The surface of the target covered by this nanobody was a largely nonpolar stretch of helix, rich in alanine and proline, together with the adjoining loop and β-strands. The target was an ABM domain-containing protein from Rhizobiaceae. All structures and effects on binding described here were inferred by computation, and none was measured.

Target sequence: MTTNTILEIAVCTVTDKPAAEEARRAAMAAVKTYPGFVSWRPLTSMDQRDMIADLVEWADKQSAEAAAAKVQADPAFAPYMAAITGVTLMQHFETQDTIRDNG

Starting nanobody: EVQLVESGGGLVQPGGSLTLSCAASGFTKPPYLIAWYRQAPGKKRELVAGVIKDGSTFYMDSVKGRFTISRDNAKNSVYLQMNSLRAEDTAVYYCAAIVFISPISFEKYWGQGTLVTVSS

Backbone model:
């Protein structure tokens, strides 16, 4: 019954962070319409000027795999992908048991 | 072996025009995106324009309306038509190709660059 969600974690470098973050918002607007989309948390590094990260959550493995294929055909991602100069990490993770601090 | 070769750079007066070419070879899959970047002396490399394999294009605000990017899939080449050139367009121009190597990962390949100088 209960299936673990899939968390896509990307850590990337960019040359022009404000421009990359604007392009990311366009990519986010497209992705929120994909089947199985749960959330996208865009992050910026507190320590490195040129580093950003993305935490994208999908309902299940099938949704995450379908989304990865759909991105390759979606022009909404091109400006964001072009803004990336390097990829430190790009992986899908299966979520594990969650512990909440107000219980 | 993947290669990208830029050509067409040179010296031009303000208000003039140039066409840059990017010839791509050695790719086992068509690139998802080919884009032009530029780097002026002492500045960071910046994105200029790009074209996706379906023909869709995008431009940064600083060049929109003055530059046009196009792709010739039969020649595996991308062109950047630069009109109304300004001194601030002086830079080394690089093309890069983005290729998906798995569903979730990609590689970026760079050319060597071609110099554009806009000067009276």
């Amino acid at each position: 019954m209960t299936t673990n969600t899939i968390l896509e974690i990307a850590v990337c470098t960019v040359t022009d962070k404000p421009a990359a973050e604007e392009a990311r918002r366009a990519a986010m607007a497209a992705v929120k319409t994909y089947p199985g989309f749960v959330s996208w948390r865009p992050l910026t590094s507190m320590d490195q000027r040129d580093m950003i990260a993305d935490l994208v959550e999908w309902a299940d493995k099938q949704s995450a795999e379908a989304a990865a294929a759909k991105v390759q055909a979606d022009p909404a991602f091109a400006p964001y992908m072009a803004a990336i100069t390097g990829v430190t990490l790009m992986q899908h993770f299966e979520t594990q048991d969650t512990i909440r601090d107000n219980g | 072996e993947v290669q990208l070769v830029e050509s067409g750079g040179g010296l031009v007066q303000p208000g003039g025009s140039l066409t840059l070419s990017c010839a791509a070879s050695g790719f086992t899959k068509p690139p998802y995106l080919i884009a032009w970047y530029r780097q002026a002396p002492g500045k960071k490399r910046e994105l200029v324009a790009g074209v996706i394999k379906d023909g869709s294009t995008f431009y940064m605000d600083s060049v929109k309306g003055r530059f046009t990017i196009s792709r010739d899939n039969a020649k595996n080449s991308v062109y950047l038509q630069m009109n109304s050139l300004r001194a601030e367009d002086t830079a080394v121009y690089y093309c890069a190709a983005i290729v998906f190597i798995s569903p979730i990962s990609f590689e970026k390949y760079w050319g060597q660059g071609t110099l554009v100088t806009v000067s009276s």

Residues are numbered sequentially along each chain, not by an antibody scheme. In the starting model, binder Y32 and L33 in CDR1 and I52, S56 and F58 in CDR2 lay along the target between Q72 and A82. In CDR3, binder I98, F100 and F106 surrounded target M81, while I104 reached target Q91 and H92. A script chose the replacements, and each step was built on the running best and compared with it.

Step 1 was K108F in CDR3, where the lysine had hydrogen-bonded to the backbone of target A82 and I84. The result was a predicted loss, and the starting design stayed the running best. The phenylalanine rested against target I84, but its ring cannot donate hydrogen bonds, which probably mattered beside exposed backbone. The bonds from binder K44 to target T15 and from binder P103 to target Q72 also disappeared.

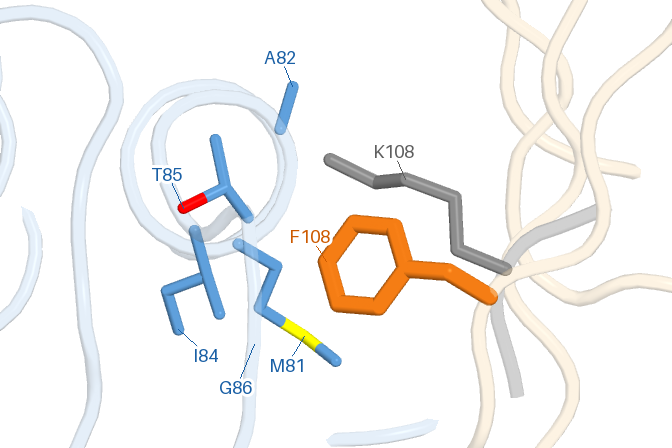
K108F near target A82, I84 and T85, with the old side chain in gray, the new one in orange and the target's residues in blue. Each close-up shows one of several predicted models, with close polar atoms joined by dashes; the discussion ignores those that don't recur across predictions.

Step 2 combined Y32V in CDR1 with K108M in CDR3. The tyrosine had lain against target Q72, A78 and M81 and bonded to the backbone of target D74, while the lysine had held the backbone of target A82 and I84. This variant was expected to be a far weaker binder and was dropped. It could not be placed on the target with confidence. Both replacements removed hydrogen-bond donors, but this step could not separate their effects.

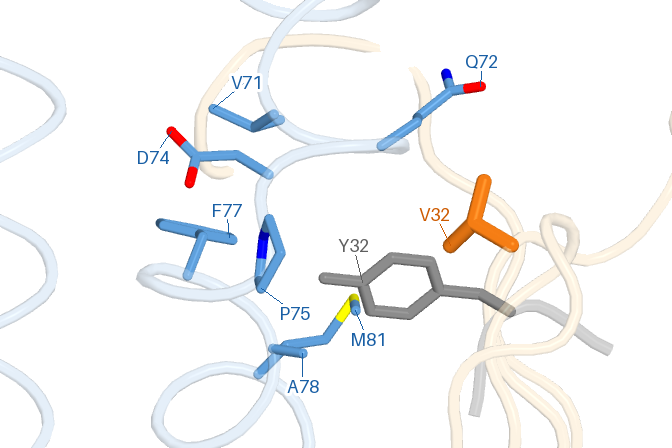
Y32V beside target Q72, D74, A78 and M81.

Step 3 made the replacement S105N in CDR3, at a serine with no steady contact with the target. It scored above the starting design and became the running best. The asparagine met target M90, so its extra length may have let this part of the loop reach the strand.

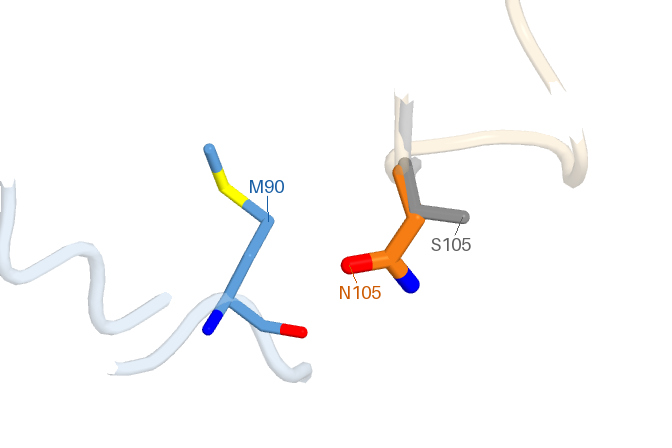
S105N and target M90.

Step 4 tried Y32V alone. In the running best, the tyrosine had touched target Q72, A78 and M81 and hydrogen-bonded to the backbone of target D74 and A78. The replacement was predicted to be helpful and was carried forward. Valine only grazed target Q72 and M81. Binder S56 gained contact with target P75, while binder I52 left target A78 and binder S102 lost its backbone bond to target Q72. These contacts do not explain the gain, but the result suggests that the loss in step 2 came from K108M or from the combination.

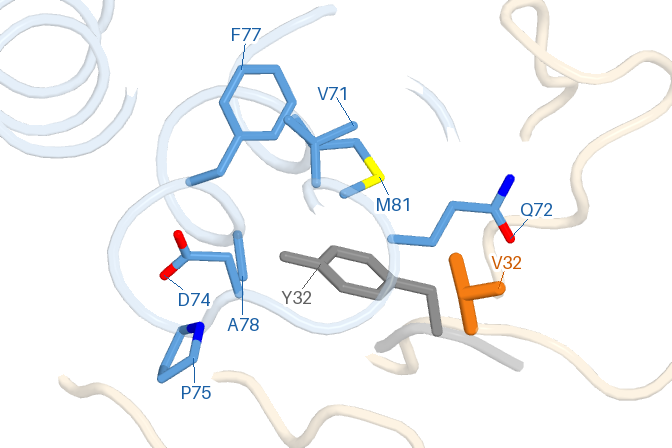
Y32V with target V71, Q72, D74, A78 and M81.

Step 5 brought together V32Y, T57A in CDR2 and P103G in CDR3. The valine had brushed target Q72 and M81, the threonine had no lasting partner, and the proline's backbone had bonded to target Q72. The set was predicted to be harmless but no improvement, so the running best was unchanged. Tyrosine recovered its former packing and hydrogen bonds, alanine stayed clear of the target, and glycine kept the bond to target Q72, which needs no side chain. The individual effects may have been small or may have cancelled.

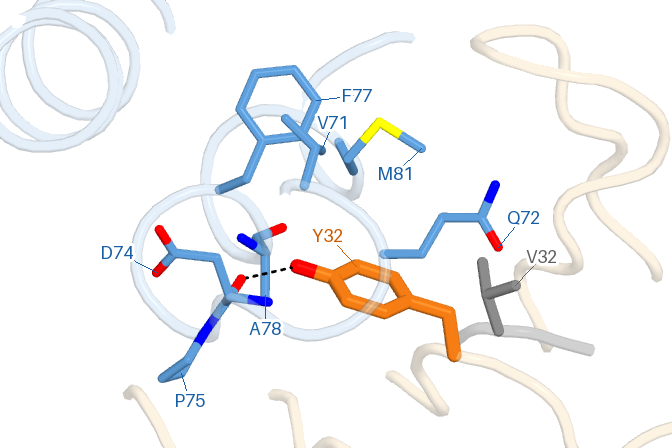
V32Y facing target Q72, D74, A78 and M81.

Step 6 introduced I52V and D54E in CDR2 along with K108E. The isoleucine had rested on target A73 and P75, the aspartate had just reached target A73, and the lysine had bonded to the backbone of target A82 and I84. A large predicted loss followed, and none of the three was kept. No reliable arrangement of the complex emerged. Glutamate cannot donate hydrogen bonds to backbone carbonyls as lysine does, which is a plausible cause, though the CDR2 replacements may have contributed.

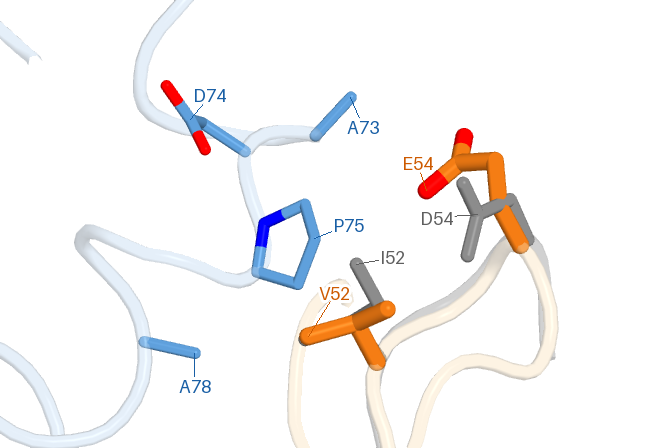
I52V and D54E near target A73, D74, P75 and A78.

Step 7 paired I101V with P103G in CDR3. The isoleucine had made no consistent contact, and the proline had its backbone bond to target Q72. The pair scored below the running best and was discarded. Valine also stayed off the target, while glycine lost the bond and only skimmed target Q72. Binder L33 moved from target A78 to M81. A more flexible loop could be responsible, but glycine had kept that bond in step 5, so the cause is uncertain.

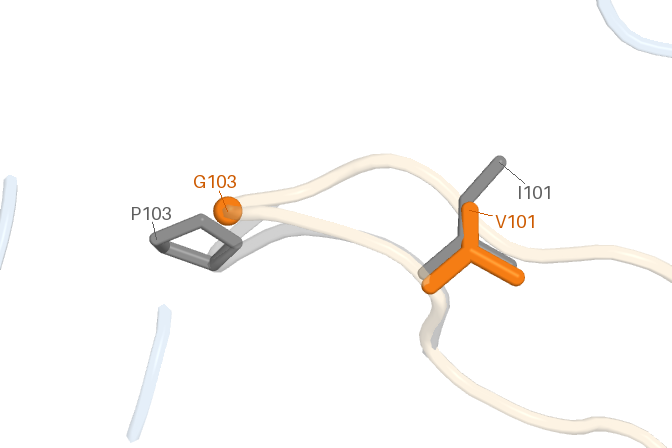
P103G and I101V, with no target residue close enough to be drawn.

Step 8 joined V32Y to K53V and D54T in CDR2. Beforehand, binder V32 had lightly touched target Q72 and M81, K53 had no steady partner, and D54 had grazed target A73. Together the replacements were predicted to stabilize the complex, and all three entered the running best. Tyrosine again lay against target Q72, A78 and M81 and bonded to the backbone of target D74 and A78. The new valine brushed target Q72, the threonine settled on target A73, and binder K44 no longer sat near the like charge of target R49. Uncharged side chains may suit this edge of the site, although no single replacement can be credited.

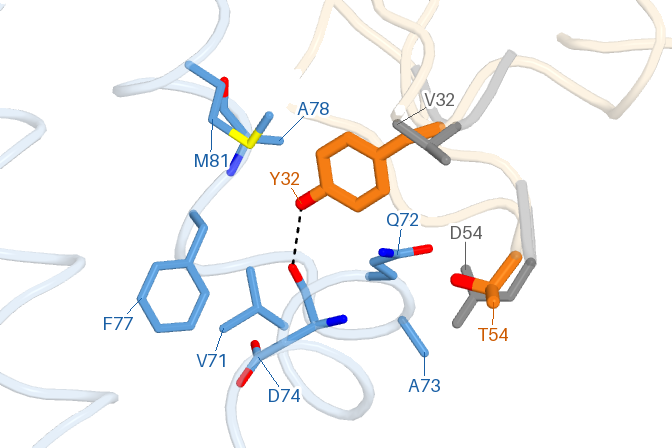
V32Y and D54T with target Q72, A73, D74, A78 and M81.

Step 9 made L33M in CDR1 and F58W in CDR2. The leucine had covered target A78 and A82, and the phenylalanine target A78 and P79. This design scored far below the running best and was set aside. Methionine added target M81, tryptophan traded target P79 for A82, and the nanobody shifted. Some contacts formed elsewhere, but binder Y32, S56 and F100 came away from target M81, P75 and Q72, respectively. A flat, alanine-rich helix face probably offered no pocket for the longer or bulkier side chains.

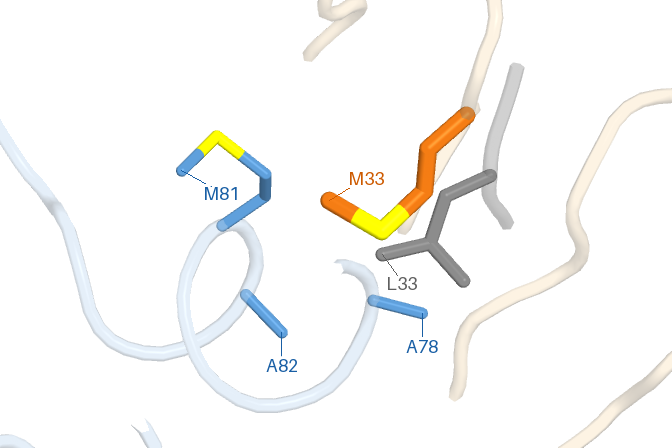
L33M over target A78, M81 and A82.

Step 10 changed two CDR3 phenylalanines through F100Y and F106M. The first had touched target Q72 and M81, and the second had sat among target M81, I84, V87 and M90. The pair was predicted to be very harmful and was not retained. Tyrosine kept only target Q72 and methionine only target M81, and neighbouring binder I104 and N105 lost contacts too. Poorer coverage of the hydrophobic patch was the likely reason, with the share of each replacement unknown.

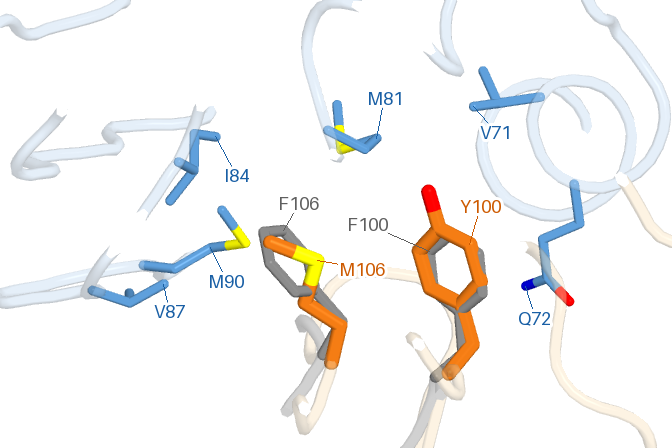
F106M and F100Y among target Q72, M81, I84, V87 and M90.

Step 11 was I98P, at the start of CDR3, where isoleucine had leaned on target M81. It was predicted to destabilize the complex greatly, so isoleucine stayed. Proline still touched target M81, but binder Y32 lost its bond to target A78, and binder K44 and I104 parted from target T15 and E8, respectively. Proline lacks a backbone NH and fits poorly in strands, so it may have distorted the base of the loop.

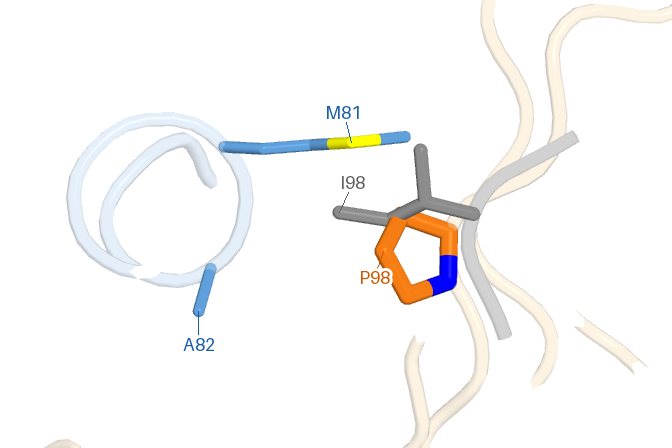
I98P next to target M81 and A82.

Step 12 placed S56D in CDR2, where serine had sat against target P75. The variant was expected to be a much weaker binder and went no further. Aspartate hardly reached target P75, and the nanobody moved, taking binder Y32 off target M81 and binder L33 off target A78. A carboxylate is costly to strip of water, and the nonpolar proline ring probably gave it nothing in return.

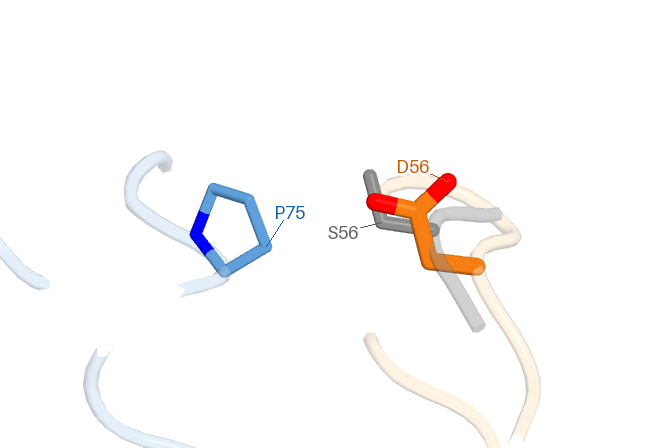
S56D and target P75.

Step 13 tested F106G, at the CDR3 ring that had contacted target M81, I84, V87 and M90. The replacement was predicted to be harmful, and the running best stood. Glycine made only faint contact with target M81 and V87, and binder P103 lost its backbone bond to target Q72. Contacts gained elsewhere, such as binder Y32 with target F77, apparently did not make up for leaving the hydrophobic patch uncovered.

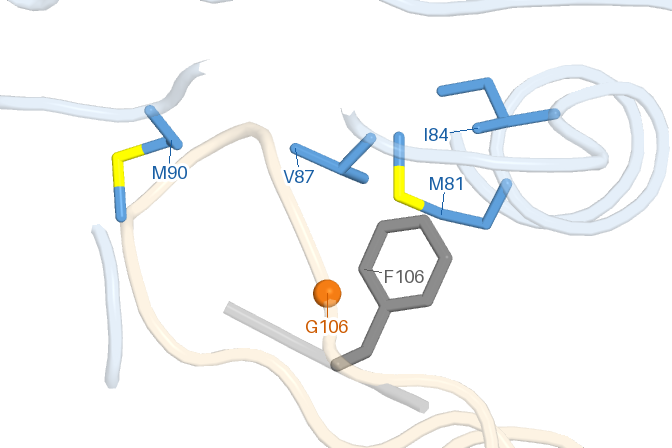
F106G opposite target M81, I84, V87 and M90.

Step 14 combined F100P and N105T in CDR3. The phenylalanine had rested on target Q72 and M81, and the asparagine on target M90. The outcome was a predicted gain, and this design became the running best. The nanobody changed position, with proline keeping the old residue's partners and adding a backbone hydrogen bond to target Q72, and threonine reaching target H92 as well as M90. Binder R45 gained a backbone bond to target T15, while binder P103 gave up its bond to target Q72 and binder S56 left target P75. Proline and β-branched threonine both restrict the backbone and may have favored a better-fitting loop shape, but neither was tested alone.

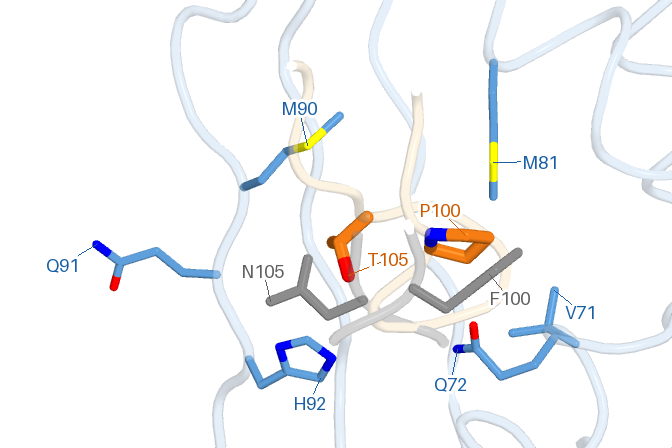
F100P and N105T near target Q72, M81, M90 and H92, with the old binder laid onto the new pose.

Step 15 put L33M together with F106M. The leucine had touched target A78 and A82, and the phenylalanine target M81, I84, V87 and M90. The variant scored below the running best and was not adopted. Binder M33 kept the leucine's partners, whereas M106 no longer reached target V87, and binder K108 gained a bond to the backbone of target M81. A flexible chain may fill the patch less well than a broad ring, consistent with steps 10 and 13, though L33M could also have carried a cost.

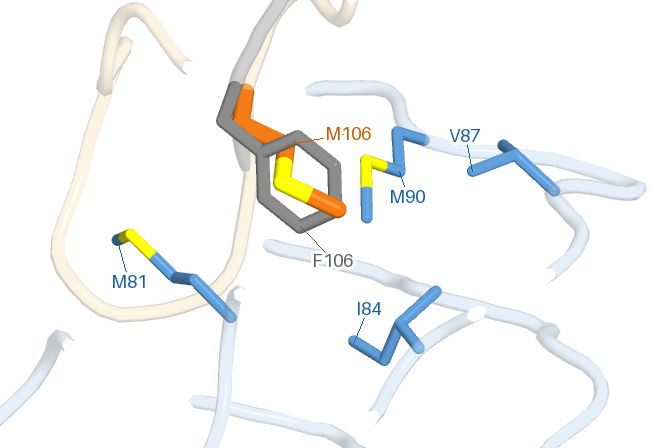
F106M beside target M81, I84, V87 and M90.

Step 16 altered CDR3 with P100W, S102G and P103D. Binder P100 had touched target Q72 and M81 and bonded to the former, S102 had hydrogen-bonded to target E8, and P103 had nestled among target V31, W58, A67 and F77. The predicted loss was large, and the replacements were rejected. The nanobody shifted, and tryptophan spread over target V71, Q72, F77 and M81, while glycine and aspartate made backbone bonds to target Q72 in place of the earlier contacts. Putting a charge where a nonpolar ring had fitted, and loosening the loop at the same time, probably outweighed the new packing.

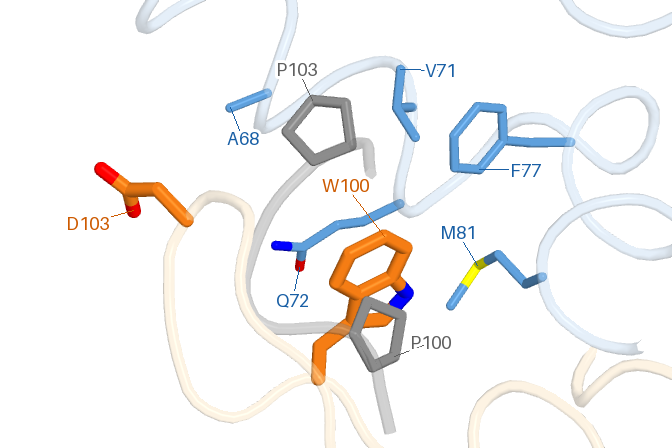
P103D and P100W near target A68, V71, Q72, F77 and M81, with the old binder laid onto the new pose.

The best design overall came from step 14. It differed from the start by K53V, D54T, F100P and S105T, with Y32 replaced and then restored along the way. Its interface was modelled with confidence, and it was expected to be a far stronger binder than the starting nanobody.

Final nanobody: EVQLVESGGGLVQPGGSLTLSCAASGFTKPPYLIAWYRQAPGKKRELVAGVIVTGSTFYMDSVKGRFTISRDNAKNSVYLQMNSLRAEDTAVYYCAAIVPISPITFEKYWGQGTLVTVSS

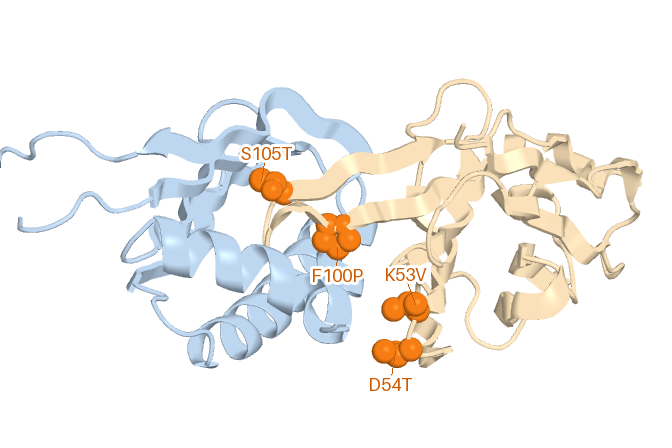
The whole final complex, with the target in pale blue, the binder in pale orange and the side chains that differ from the start as orange spheres.

The predictions favored a binder that covered the target's helical face, from P75 to A82, with nonpolar side chains such as binder L33, I52, F58 and I98, and laid the aromatic F106 across target M81, I84, V87 and M90. They also favored a hydrogen-bond donor, binder K108, toward the target backbone at I84. Binder Y32 packed and bonded extensively, yet valine scored above it in the one isolated comparison, so that position appeared to allow some choice. Uncharged residues at binder positions 53 and 54 did well in combination with it.

In CDR3, the preferred arrangement had binder P100 on target Q72 and M81, S102 bonded to target E8, and the compact T105 on target M90 and H92. Between them were nonpolar residues, with binder P103 against target V31, W58, A67 and F77, and binder I104 against target E8, W40, D54 and V56. The predictions argued against aspartate at binder position 56, proline at 98, and giving up the ring at 106 or the lysine at 108. On the less direct evidence of combined replacements, they also disfavored longer or bulkier side chains at binder positions 33 and 58, and a more flexible, charged CDR3 tip.